# Reviewing substitutions in a minibinder against PA1536

The target is the UPF0167 protein PA1536 from Pseudomonas aeruginosa.

Target sequence: MNPPLPHFRYHPEPLASGSIEASATTCQCCGKARGYVYTGSPYSRHELPPGSLCPWCIADGSAAARYEASFSDDYPLLDAGVAADIVTEVCERTPGYTSWQQERWLVCCEDACAFRGDAGREEIGQLGAEGLAQRFADFAWPAITWQRLVDAYTPGGNPAIYRFDCLHCGQAHYDLDFT

Starting binder, a helical minibinder of 94 residues: MSRKEKIKEYAGQGFKGRKLAYELKFEARKAAEAGDVEKAKEYLEDYILLLKLRQKYLKEEYGLSPKLIGSYTHMRLKRLEEMEKFLAELEAKQ

This is the structural model for those sequences.
Amino acid sequence: MNPPLPHFRYHPEPLASGSIEASATTCQCCGKARGYVYTGSPYSRHELPPGSLCPWCIADGSAAARYEASFSDDYPLLDAGVAADIVTEVCERTPGYTSWQQERWLVCCEDACAFRGDAGREEIGQLGAEGLAQRFADFAWPAITWQRLVDAYTPGGNPAIYRFDCLHCGQAHYDLDFT
Amino acid sequence: MSRKEKIKEYAGQGFKGRKLAYELKFEARKAAEAGDVEKAKEYLEDYILLLKLRQKYLKEEYGLSPKLIGSYTHMRLKRLEEMEKFLAELEAKQ
């Protein structure tokens, strides 16, 4: 009998985000086929193709330990100065998410945020071109470019917009990515 | 494919580029811990090359300013500085 899917504090809906999926594939780490796999590959010198690891081996840290692996880039968390055990939990015991150029785990209230997946089309429409331009002011893109992004935005597409929620104040935070 | 060829090919590829960067950092640290300073420096130089090629890709494909490109790679350059410090400390103990 398979145990329930693990809970991940920093990635609470991994089926909805697409980072975990149903599969009969045997986990490379534990040798069991428990009905779900991680759809990505961690950073590791070992070959760990998509679908090769189960969420149970992520949650208990055994996959990271066995393969000297990290599921996310630790640098944004280290640079923000969050506690070392938070960095370890996000990078070694939390599924990563699919990204184009770069994943970047967002921080708020001295904690890692909870990753929610790609932002919804409706919520990006509500932010609008002005809201995106303000949040991503360093891009210095003209207003027409932001409007074209809003008009064409599709969750899972390019550019990608990732949503994170602060676990303490509840504020939504976004990161922009592109191919 | 040689490491240099991988760096050139993967620099503009999201996950493959990021995975190669992680591997280069890991191998540099491993070589330094084994006392192989020359190999550690080779991996570190390749890491720097990969970052520079990713900066070039972002500039050419997305027209990003040098400041914004620095923001995308800035945290990795800070991490590289930490690795260089580690290597210098190891050399000093030889």
């Amino acid at each position: 009998m398979n145990p329930p899917l693990p809970h991940f504090r920093y990635h609470p809906e991994p089926l909805a985000s697409g980072s975990i999926e149903a599969s009969a594939t045997t986990c490379q780490c534990c040798g069991k086929a428990r009905g779900y796999v991680y759809t990505g590959s961690p950073y590791s010198r070992h070959e760990l193709p998509p679908g090769s690891l189960c969420p149970w081996c992520i949650a208990d840290g055994s996959a990271a330990a066995r393969y000297e692996a990290s599921f996310s880039d630790d640098y944004p968390l280290l640079d923000a100065g969050v506690a070392a055990d938070i960095v370890t939990e996000v990078c070694e015991r939390t599924p990563g998410y699919t990204s184009w150029q770069q994943e970047r785990w967002l921080v708020c209230c001295e904690d890692a945020c909870a990753f929610r997946g790609d932002a919804g089309r409706e919520e990006i429409g509500q932010l609008g071109a002005e809201g995106l331009a303000q949040r991503f002011a360093d891009f210095a893109w003209p207003a027409i470019t932001w409007q074209r992004l809003v008009d064409a935005y599709t969750p899972g597409g390019n550019p990608a917009i990732y949503r994170f929620d602060c676990l303490h104040c509840g504020q939504a935070h976004y990161d922009l990515d592109f191919t | 494919m040689s490491r240099k060829e991988k760096i050139k090919e993967y620099a503009g590829q999201g996950f493959k580029g990021r995975k190669l960067a992680y591997e280069l950092k890991f191998e540099a640290r491993k070589a330094a811990e084994a006392g192989d300073v020359e190999k550690a420096k080779e991996y570190l130089e390749d890491y720097i090359l990969l970052l520079k090629l990713r900066q070039k890709y972002l500039k050419e494909e997305y027209g990003l300013s040098p400041k914004l490109i620095g923001s995308y790679t800035h945290m990795r350059l800070k991490r590289l500085e930490e690795m260089e410090k580690f290597l210098a400390e190891l050399e000093a103990k030889q």

The site consists mostly of target loops, including Ser41 to Glu47, Ser99 to Arg104 and the chain end at Phe178 and Thr179, with short stretches of helix and strand alongside. Every structure and binding effect described here is computed, and none is measured. Each design modifies the running best, initially the starting binder, and is compared with it.

## Design 1: Tyr22 to His

Tyr22 to His, applied to the starting binder, yields a looser binder in the prediction. Position 22 lies in helix 2, but neither version can be placed reliably on the target, so no contact explains the decline. The substitution is dropped.

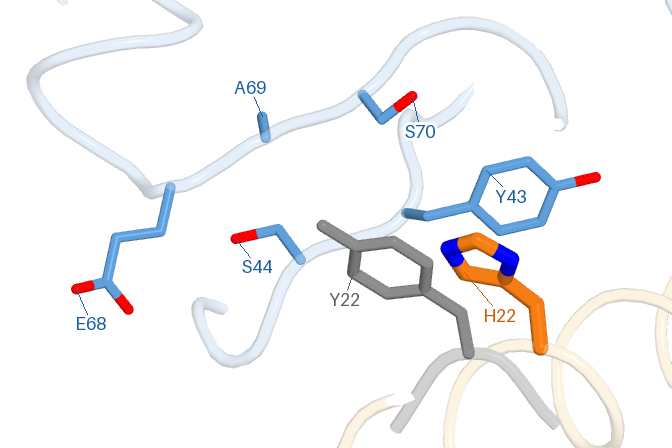
Tyr22 to His, with the old side chain in gray, the new one in orange, and target residues including Tyr43, Ser44 and Glu68 in blue. Throughout, dashed lines are the polar contacts of just the one model drawn; some don't hold up in repeat predictions, and the text doesn't count them.

## Design 2: Phe26 to Arg and Tyr57 to Trp

The Phe26 to Arg and Tyr57 to Trp substitutions are together about neutral for predicted affinity. They add a charge to helix 2 and a larger ring to helix 3, yet the binder's placement remains uncertain. The starting binder stays the running best.

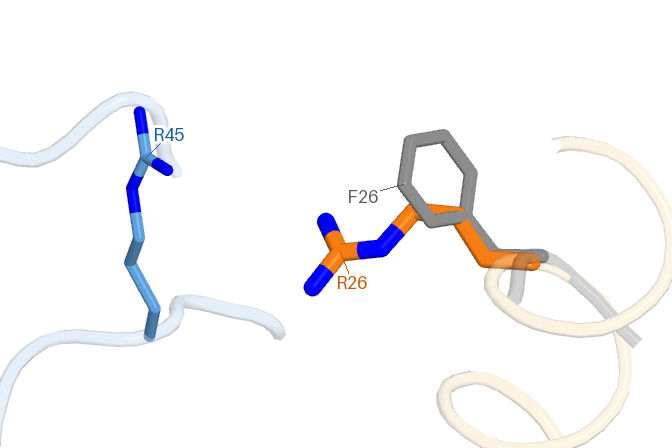
Phe26 to Arg near target Arg45, with the old binder overlaid on the new pose.

## Design 3: Arg18 to Lys

The Arg18 to Lys variant is predicted to bind more strongly than the running best. A defined pose appears, in which Lys18 on helix 2 hydrogen-bonds to target Ser99 and forms a salt bridge with target Glu103. Both side chains are positive, so the benefit may come from lysine's smaller tip fitting this loop better. Lys18 is carried forward.

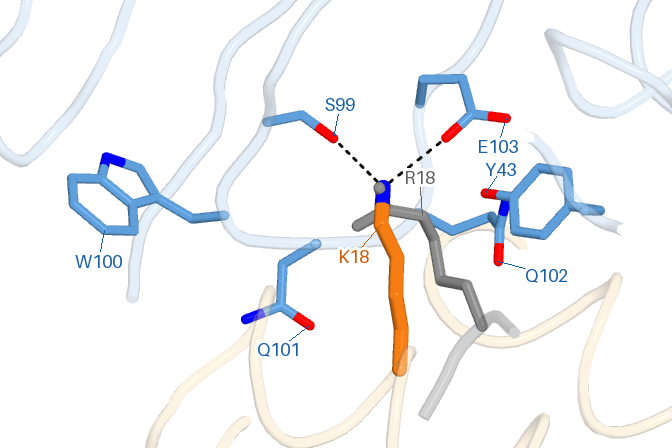
Arg18 to Lys beside target Tyr43 and Ser99 through Glu103.

## Design 4: Gly14 to Asp and Arg54 to Ser

With Gly14 to Asp and Arg54 to Ser, the binder is expected to grip the target less well. Gly14 on helix 2 grazes target Trp100, Gln101 and Thr179, while Arg54 on helix 3 hydrogen-bonds to that same Gln101. The variant has no dependable pose, perhaps because aspartate crowds the site or serine cannot reach it. Neither is kept.

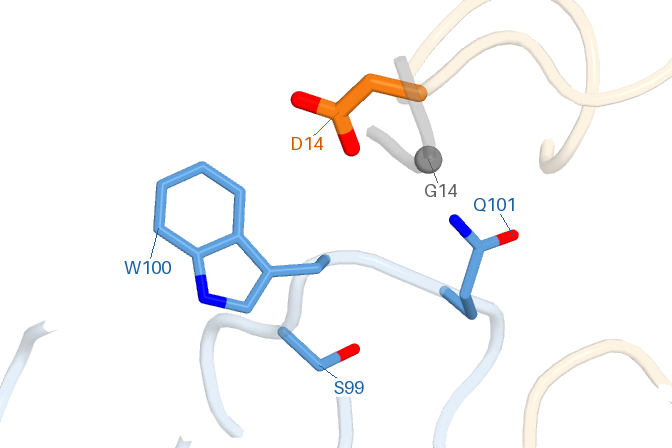
Gly14 to Asp beside target Ser99, Trp100 and Gln101.

## Design 5: Gly14 to Ser and Tyr72 to Ser

The prediction for Gly14 to Ser with Tyr72 to Ser is impaired binding. Tyr72 on helix 4 nestles among target Gln101, Arg104, Phe139 and Phe178, hydrogen-bonding to Arg104 and the backbone of target Leu176. The variant's placement is uncertain. Serine probably leaves the ring's space empty, although the change at position 14 may share the blame. Both are dropped.

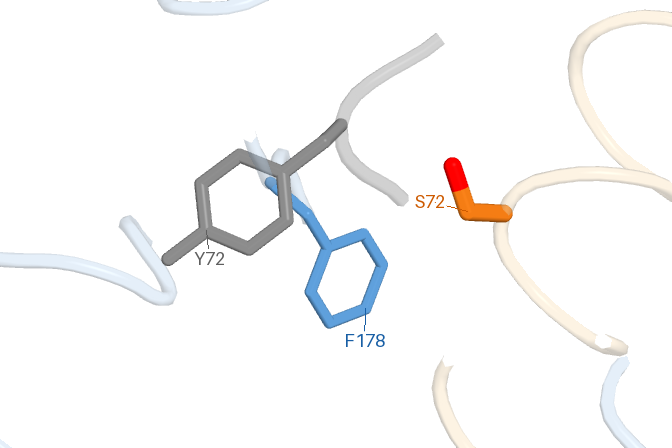
Tyr72 to Ser near target Phe178, with the old binder overlaid on the new pose.

## Design 6: Tyr62 to Phe and Ser71 to Glu

The binder receives Tyr62 to Phe and Ser71 to Glu, and the computed outcome is a decline in binding. Tyr62 on helix 3 rests against target Trp141 and Phe178, and Ser71 on helix 4 hydrogen-bonds to target Arg104. The defined pose is lost. Either the missing tyrosine hydroxyl or the larger, charged glutamate could be responsible, and neither substitution is kept.

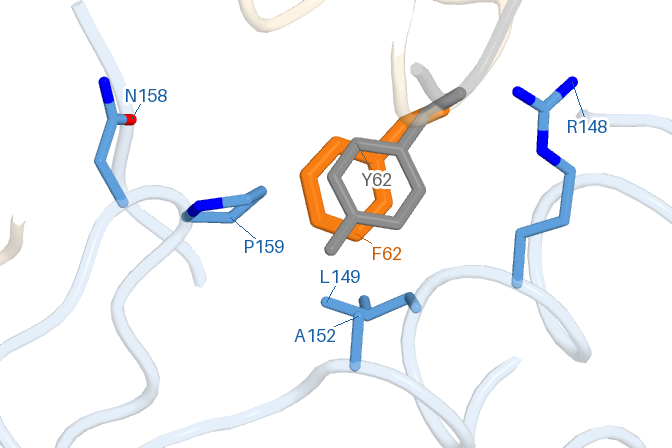
Tyr62 to Phe near target Arg148, Leu149 and Asn158, with the old binder overlaid on the new pose.

## Design 7: Tyr22 to Pro

Tyr22 to Pro yields a binder predicted to be roughly equivalent to the running best. Contact with target Tyr43 disappears, but binder Lys16 gains contacts with target Trp100 and Gly156, and binder Gly17 forms a backbone hydrogen bond with target Ser99. These may offset the lost ring and proline's usual cost in a helix. Design 3 remains the running best.

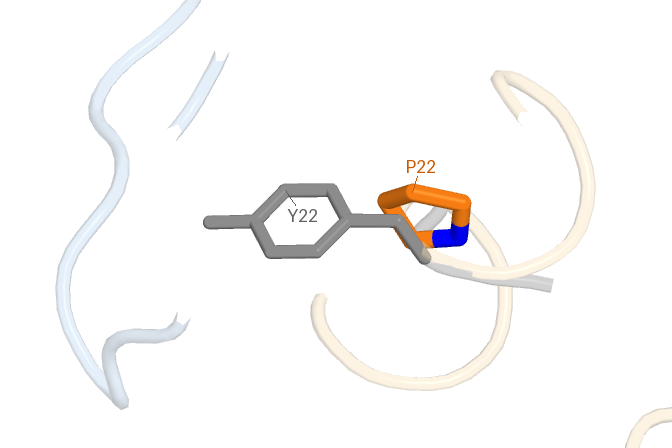
Tyr22 to Pro, with the old binder overlaid on the new pose and no target residue near enough to draw.

## Design 8: Thr73 to Met

The Thr73 to Met substitution is essentially neutral for modelled affinity. Thr73 on helix 4 has no lasting contact with the target, and methionine only brushes target Gln102, probably burying too little surface to matter. It is not kept.

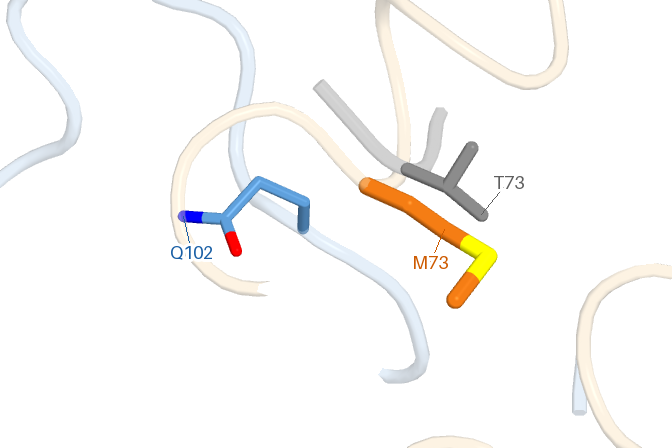
Thr73 to Met beside target Gln102.

## Design 9: Ser71 to Gln

The Ser71 to Gln variant is predicted to bind about as strongly as the running best. Position 71 loses its hydrogen bond to target Arg104. Possibly in compensation, binder Gly12, Tyr72 and His74 gain contacts with target Thr179, Leu176 and Asp73, respectively. Ser71 stays.

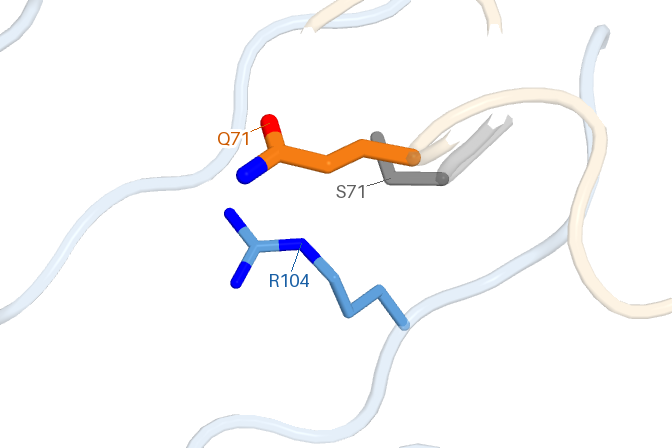
Ser71 to Gln beside target Arg104.

## Design 10: His74 to Leu

With His74 to Leu, the binder's predicted grip is about the same. His74 on helix 4 lies against target Tyr75, whereas leucine finds no steady partner. The pose shifts: binder Leu64 and Leu68 lose packing around target Asp138, Phe139 and Phe178, while helix 2 gains contacts with target Tyr43, Ser44 and Glu68. The exchange appears even, and His74 stays.

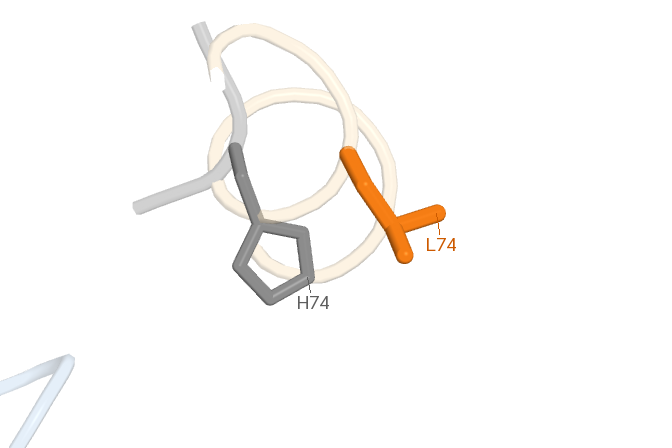
His74 to Leu, with the old binder overlaid on the new pose and no target residue within drawing range.

## Design 11: Phe15 to Gly, Tyr22 to Gln and Arg29 to Ile

The prediction for Phe15 to Gly, Tyr22 to Gln and Arg29 to Ile is greatly improved binding. All lie in helix 2, and their contacts do not explain the gain. Phe15 skims target Ser99 and Trp100, and glycine skims only Trp100. Gln22 meets target Tyr43 more lightly than tyrosine does, and neither residue at position 29 holds a contact. Shedding bulk or positive charge may help the helix settle, but no single substitution can be credited. This design becomes the running best.

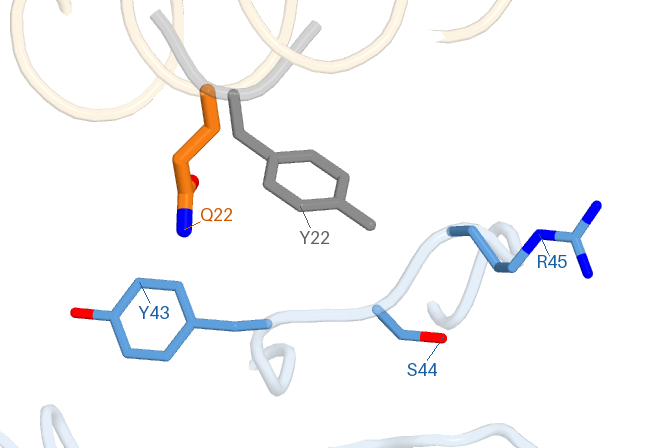
Tyr22 to Gln beside target Tyr43, Ser44 and Arg45.

## Design 12: Lys25 to Tyr and Phe86 to Asp

The binder receives Lys25 to Tyr and Phe86 to Asp, and the computed outcome is a large improvement in binding. Neither old residue engages the target steadily. Tyr25 on helix 2 now lightly touches target Ser44 and Arg45, and Asp86 on helix 4 forms a salt bridge with that arginine. Binder Arg54 also gains a hydrogen bond to the backbone of target Thr179. Charge pairing is a plausible contributor, though it is not tested alone. Both substitutions are carried forward.

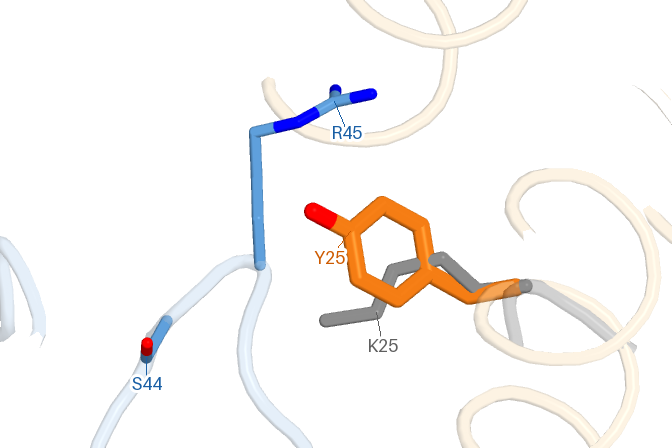
Lys25 to Tyr near target Ser44 and Arg45, with the old binder overlaid on the new pose.

## Design 13: Lys18 to Gln, Phe26 to His and Tyr57 to Leu

Lys18 to Gln, Phe26 to His and Tyr57 to Leu yield a binder predicted to roughly match the running best. Gln18 preserves lysine's hydrogen bonds to target Ser99 and Gln101 and adds the Trp100 backbone, suggesting that hydrogen bonding matters more here than charge. His26 trades packing against target Arg45 for hydrogen bonds to the backbone of target Ser44 and His46. Position 57 remains peripheral, and contacts elsewhere are both gained and lost. None is kept.

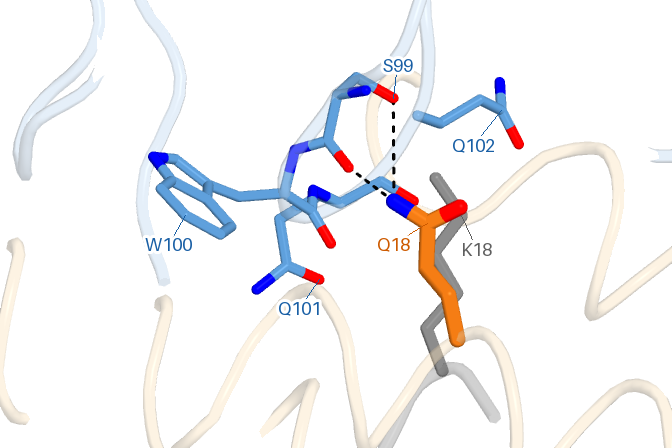
Lys18 to Gln beside target Ser99 through Gln102.

## Design 14: Gly14 to Ser, Tyr57 to Leu and His74 to Met

The Gly14 to Ser, Tyr57 to Leu and His74 to Met substitutions sharply reduce predicted affinity. In the running best, the Gly14 backbone hydrogen-bonds to target Thr179, Tyr57 grazes that residue, and His74 engages target Asp73, Tyr75 and Gln102. The variant cannot be placed reliably. Earlier designs tolerate Leu57 and the loss of His74, so suspicion falls on position 14, without proof. All are dropped.

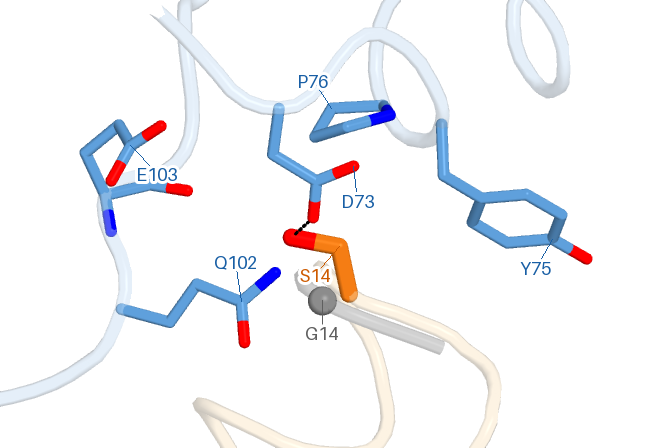
Gly14 to Ser near target Asp73, Tyr75 and Gln102, with the old binder overlaid on the new pose.

## Design 15: Phe26 to Tyr, Ile29 to Arg and Tyr72 to Ala

The variant with Phe26 to Tyr, Ile29 to Arg and Tyr72 to Ala is predicted to bind far less strongly than the running best. Ala72 gives up the tyrosine's packing and hydrogen bonds, making only a backbone hydrogen bond with target Gln102. Arg29 puts a positive charge beside target Arg45, where isoleucine offers neutral packing. Both changes plausibly hurt, whereas Tyr26 still rests against target His46 and Glu47. None is kept.

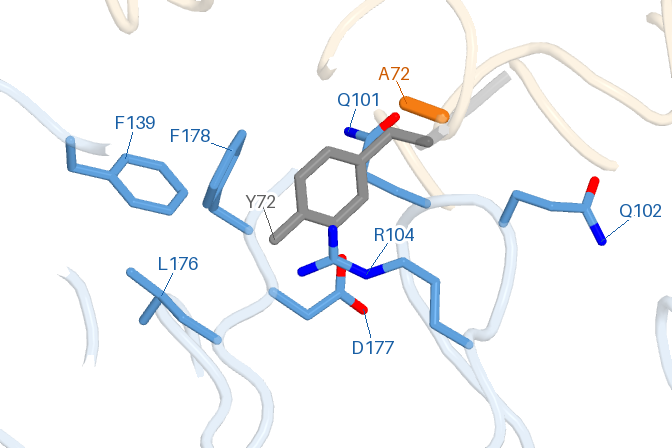
Tyr72 to Ala among target Gln101, Arg104, Phe139, Leu176 and Phe178.

## Design 16: Tyr62 to Ile and Gly63 to Met

With Tyr62 to Ile and Gly63 to Met, the modelled grip is worse. Ile62 still meets target Phe178 but loses the tyrosine's contacts with target Trp141 and Thr179. In the following binder loop, Met63 loses glycine's faint contact with target Phe139. Binder Gly14, Phe26 and Leu58 also lose contacts, suggesting a wider loosening. Both substitutions are dropped.

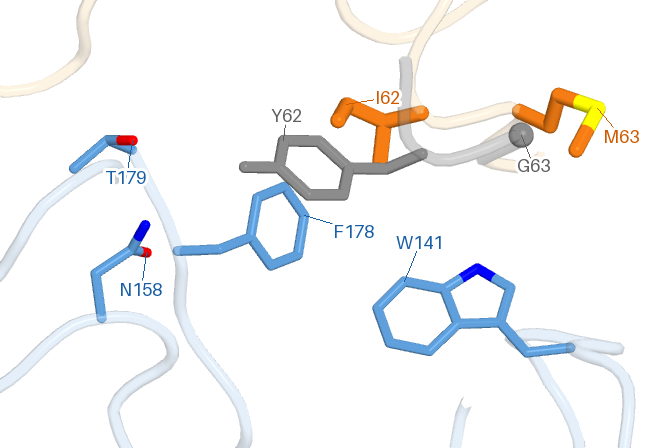
Tyr62 to Ile and Gly63 to Met beside target Trp141, Asn158, Phe178 and Thr179.

## Design 17: Lys18 to Tyr, Leu64 to Tyr and Glu82 to Trp

The prediction for Lys18 to Tyr, Leu64 to Tyr and Glu82 to Trp is severely impaired binding. Tyr18 leans on target Tyr43 instead of hydrogen-bonding to target Ser99 and Gln101. Tyr64, in the binder loop, keeps target Phe139 but loses Phe178. Trp82 on helix 4 lies against target Ser44 and Arg45 without glutamate's salt bridge. The added rings seem unable to repay the lost polar interactions, though their individual effects are unknown. None is kept.

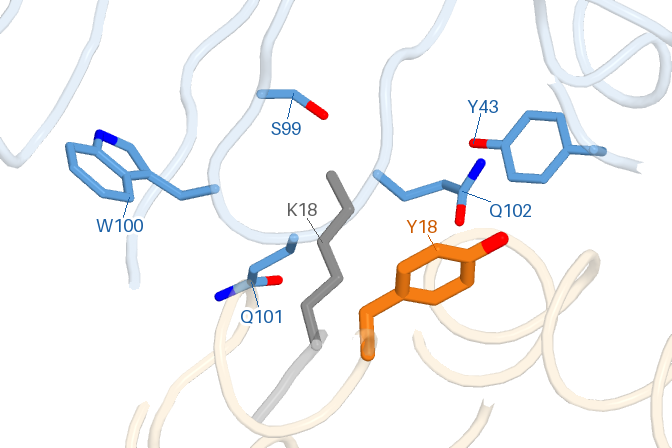
Lys18 to Tyr beside target Tyr43 and Ser99 through Gln102.

## Design 18: Phe26 to Met and Arg54 to His

The binder receives Phe26 to Met and Arg54 to His, and computed binding is essentially unchanged. Met26 keeps contact with target Arg45 and Glu47 but not His46. His54 keeps the hydrogen bond to target Gln101 but not to Thr179. New salt bridges, from binder Lys30 to target Glu47 and binder Glu33 to target Arg45, may balance losses at binder Gly14, Leu58 and Ser71. The running best stands.

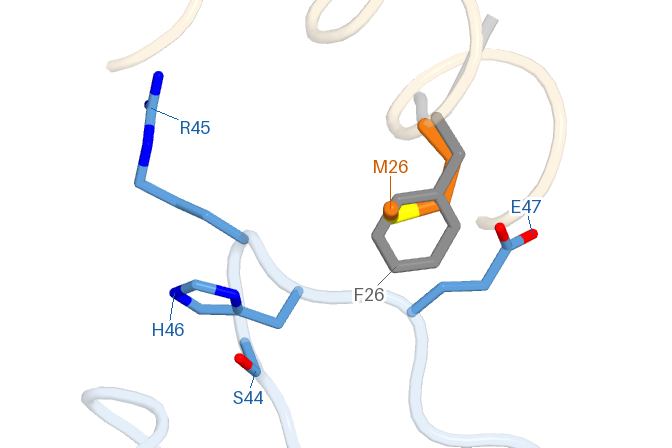
Phe26 to Met beside target Ser44 through Glu47.

## The overall best design

Design 12 is the overall best, with a confidently modelled interface and far better predicted binding than the starting binder. It carries Phe15 to Gly, Arg18 to Lys, Tyr22 to Gln, Lys25 to Tyr, Arg29 to Ile and Phe86 to Asp.

Final sequence: MSRKEKIKEYAGQGGKGKKLAQELYFEAIKAAEAGDVEKAKEYLEDYILLLKLRQKYLKEEYGLSPKLIGSYTHMRLKRLEEMEKDLAELEAKQ

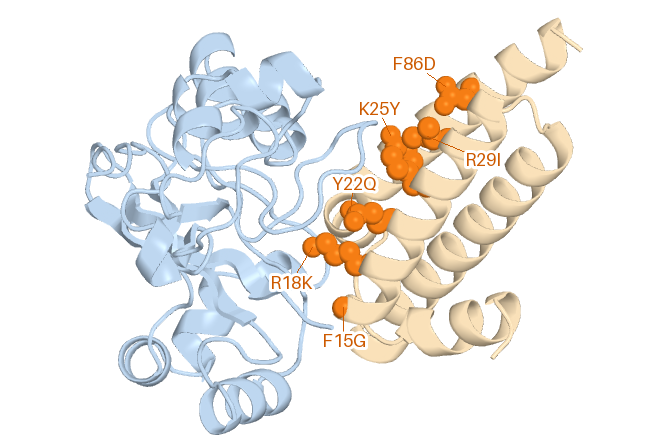
The whole final complex, with the target in pale blue, the binder in pale orange and side chains that differ from the start as orange spheres.

## What this target wants from a binder

The predictions favor hydrophobic cover for target Phe139, Trp141 and Phe178, supplied by binder Leu58, Leu64, Leu68, Tyr62 and Tyr72. The tyrosines also make hydrogen bonds, and every design replacing either fares worse, although each carries another substitution too.

Along the target loop from Ser99 to Gln102, they favor slender hydrogen-bond donors. Lys18 is the only gain traced to a single substitution, and glutamine appears acceptable there. Binder Arg54, Arg76 and the backbones of His74 and Met75 bond to the same loop. Binder position 14 is safest as glycine, since every design that changes it loses its defined pose.

Around target Arg45, the predictions favor acidic binder residues at 82 and 86 and neutral packing at 26 and 29. Binder positions 22, 26, 57, 71, 73 and 74 each tolerate some variation. The combined substitutions argue against a positive charge at 29, bulky rings at 18 and 82, and small side chains at 72.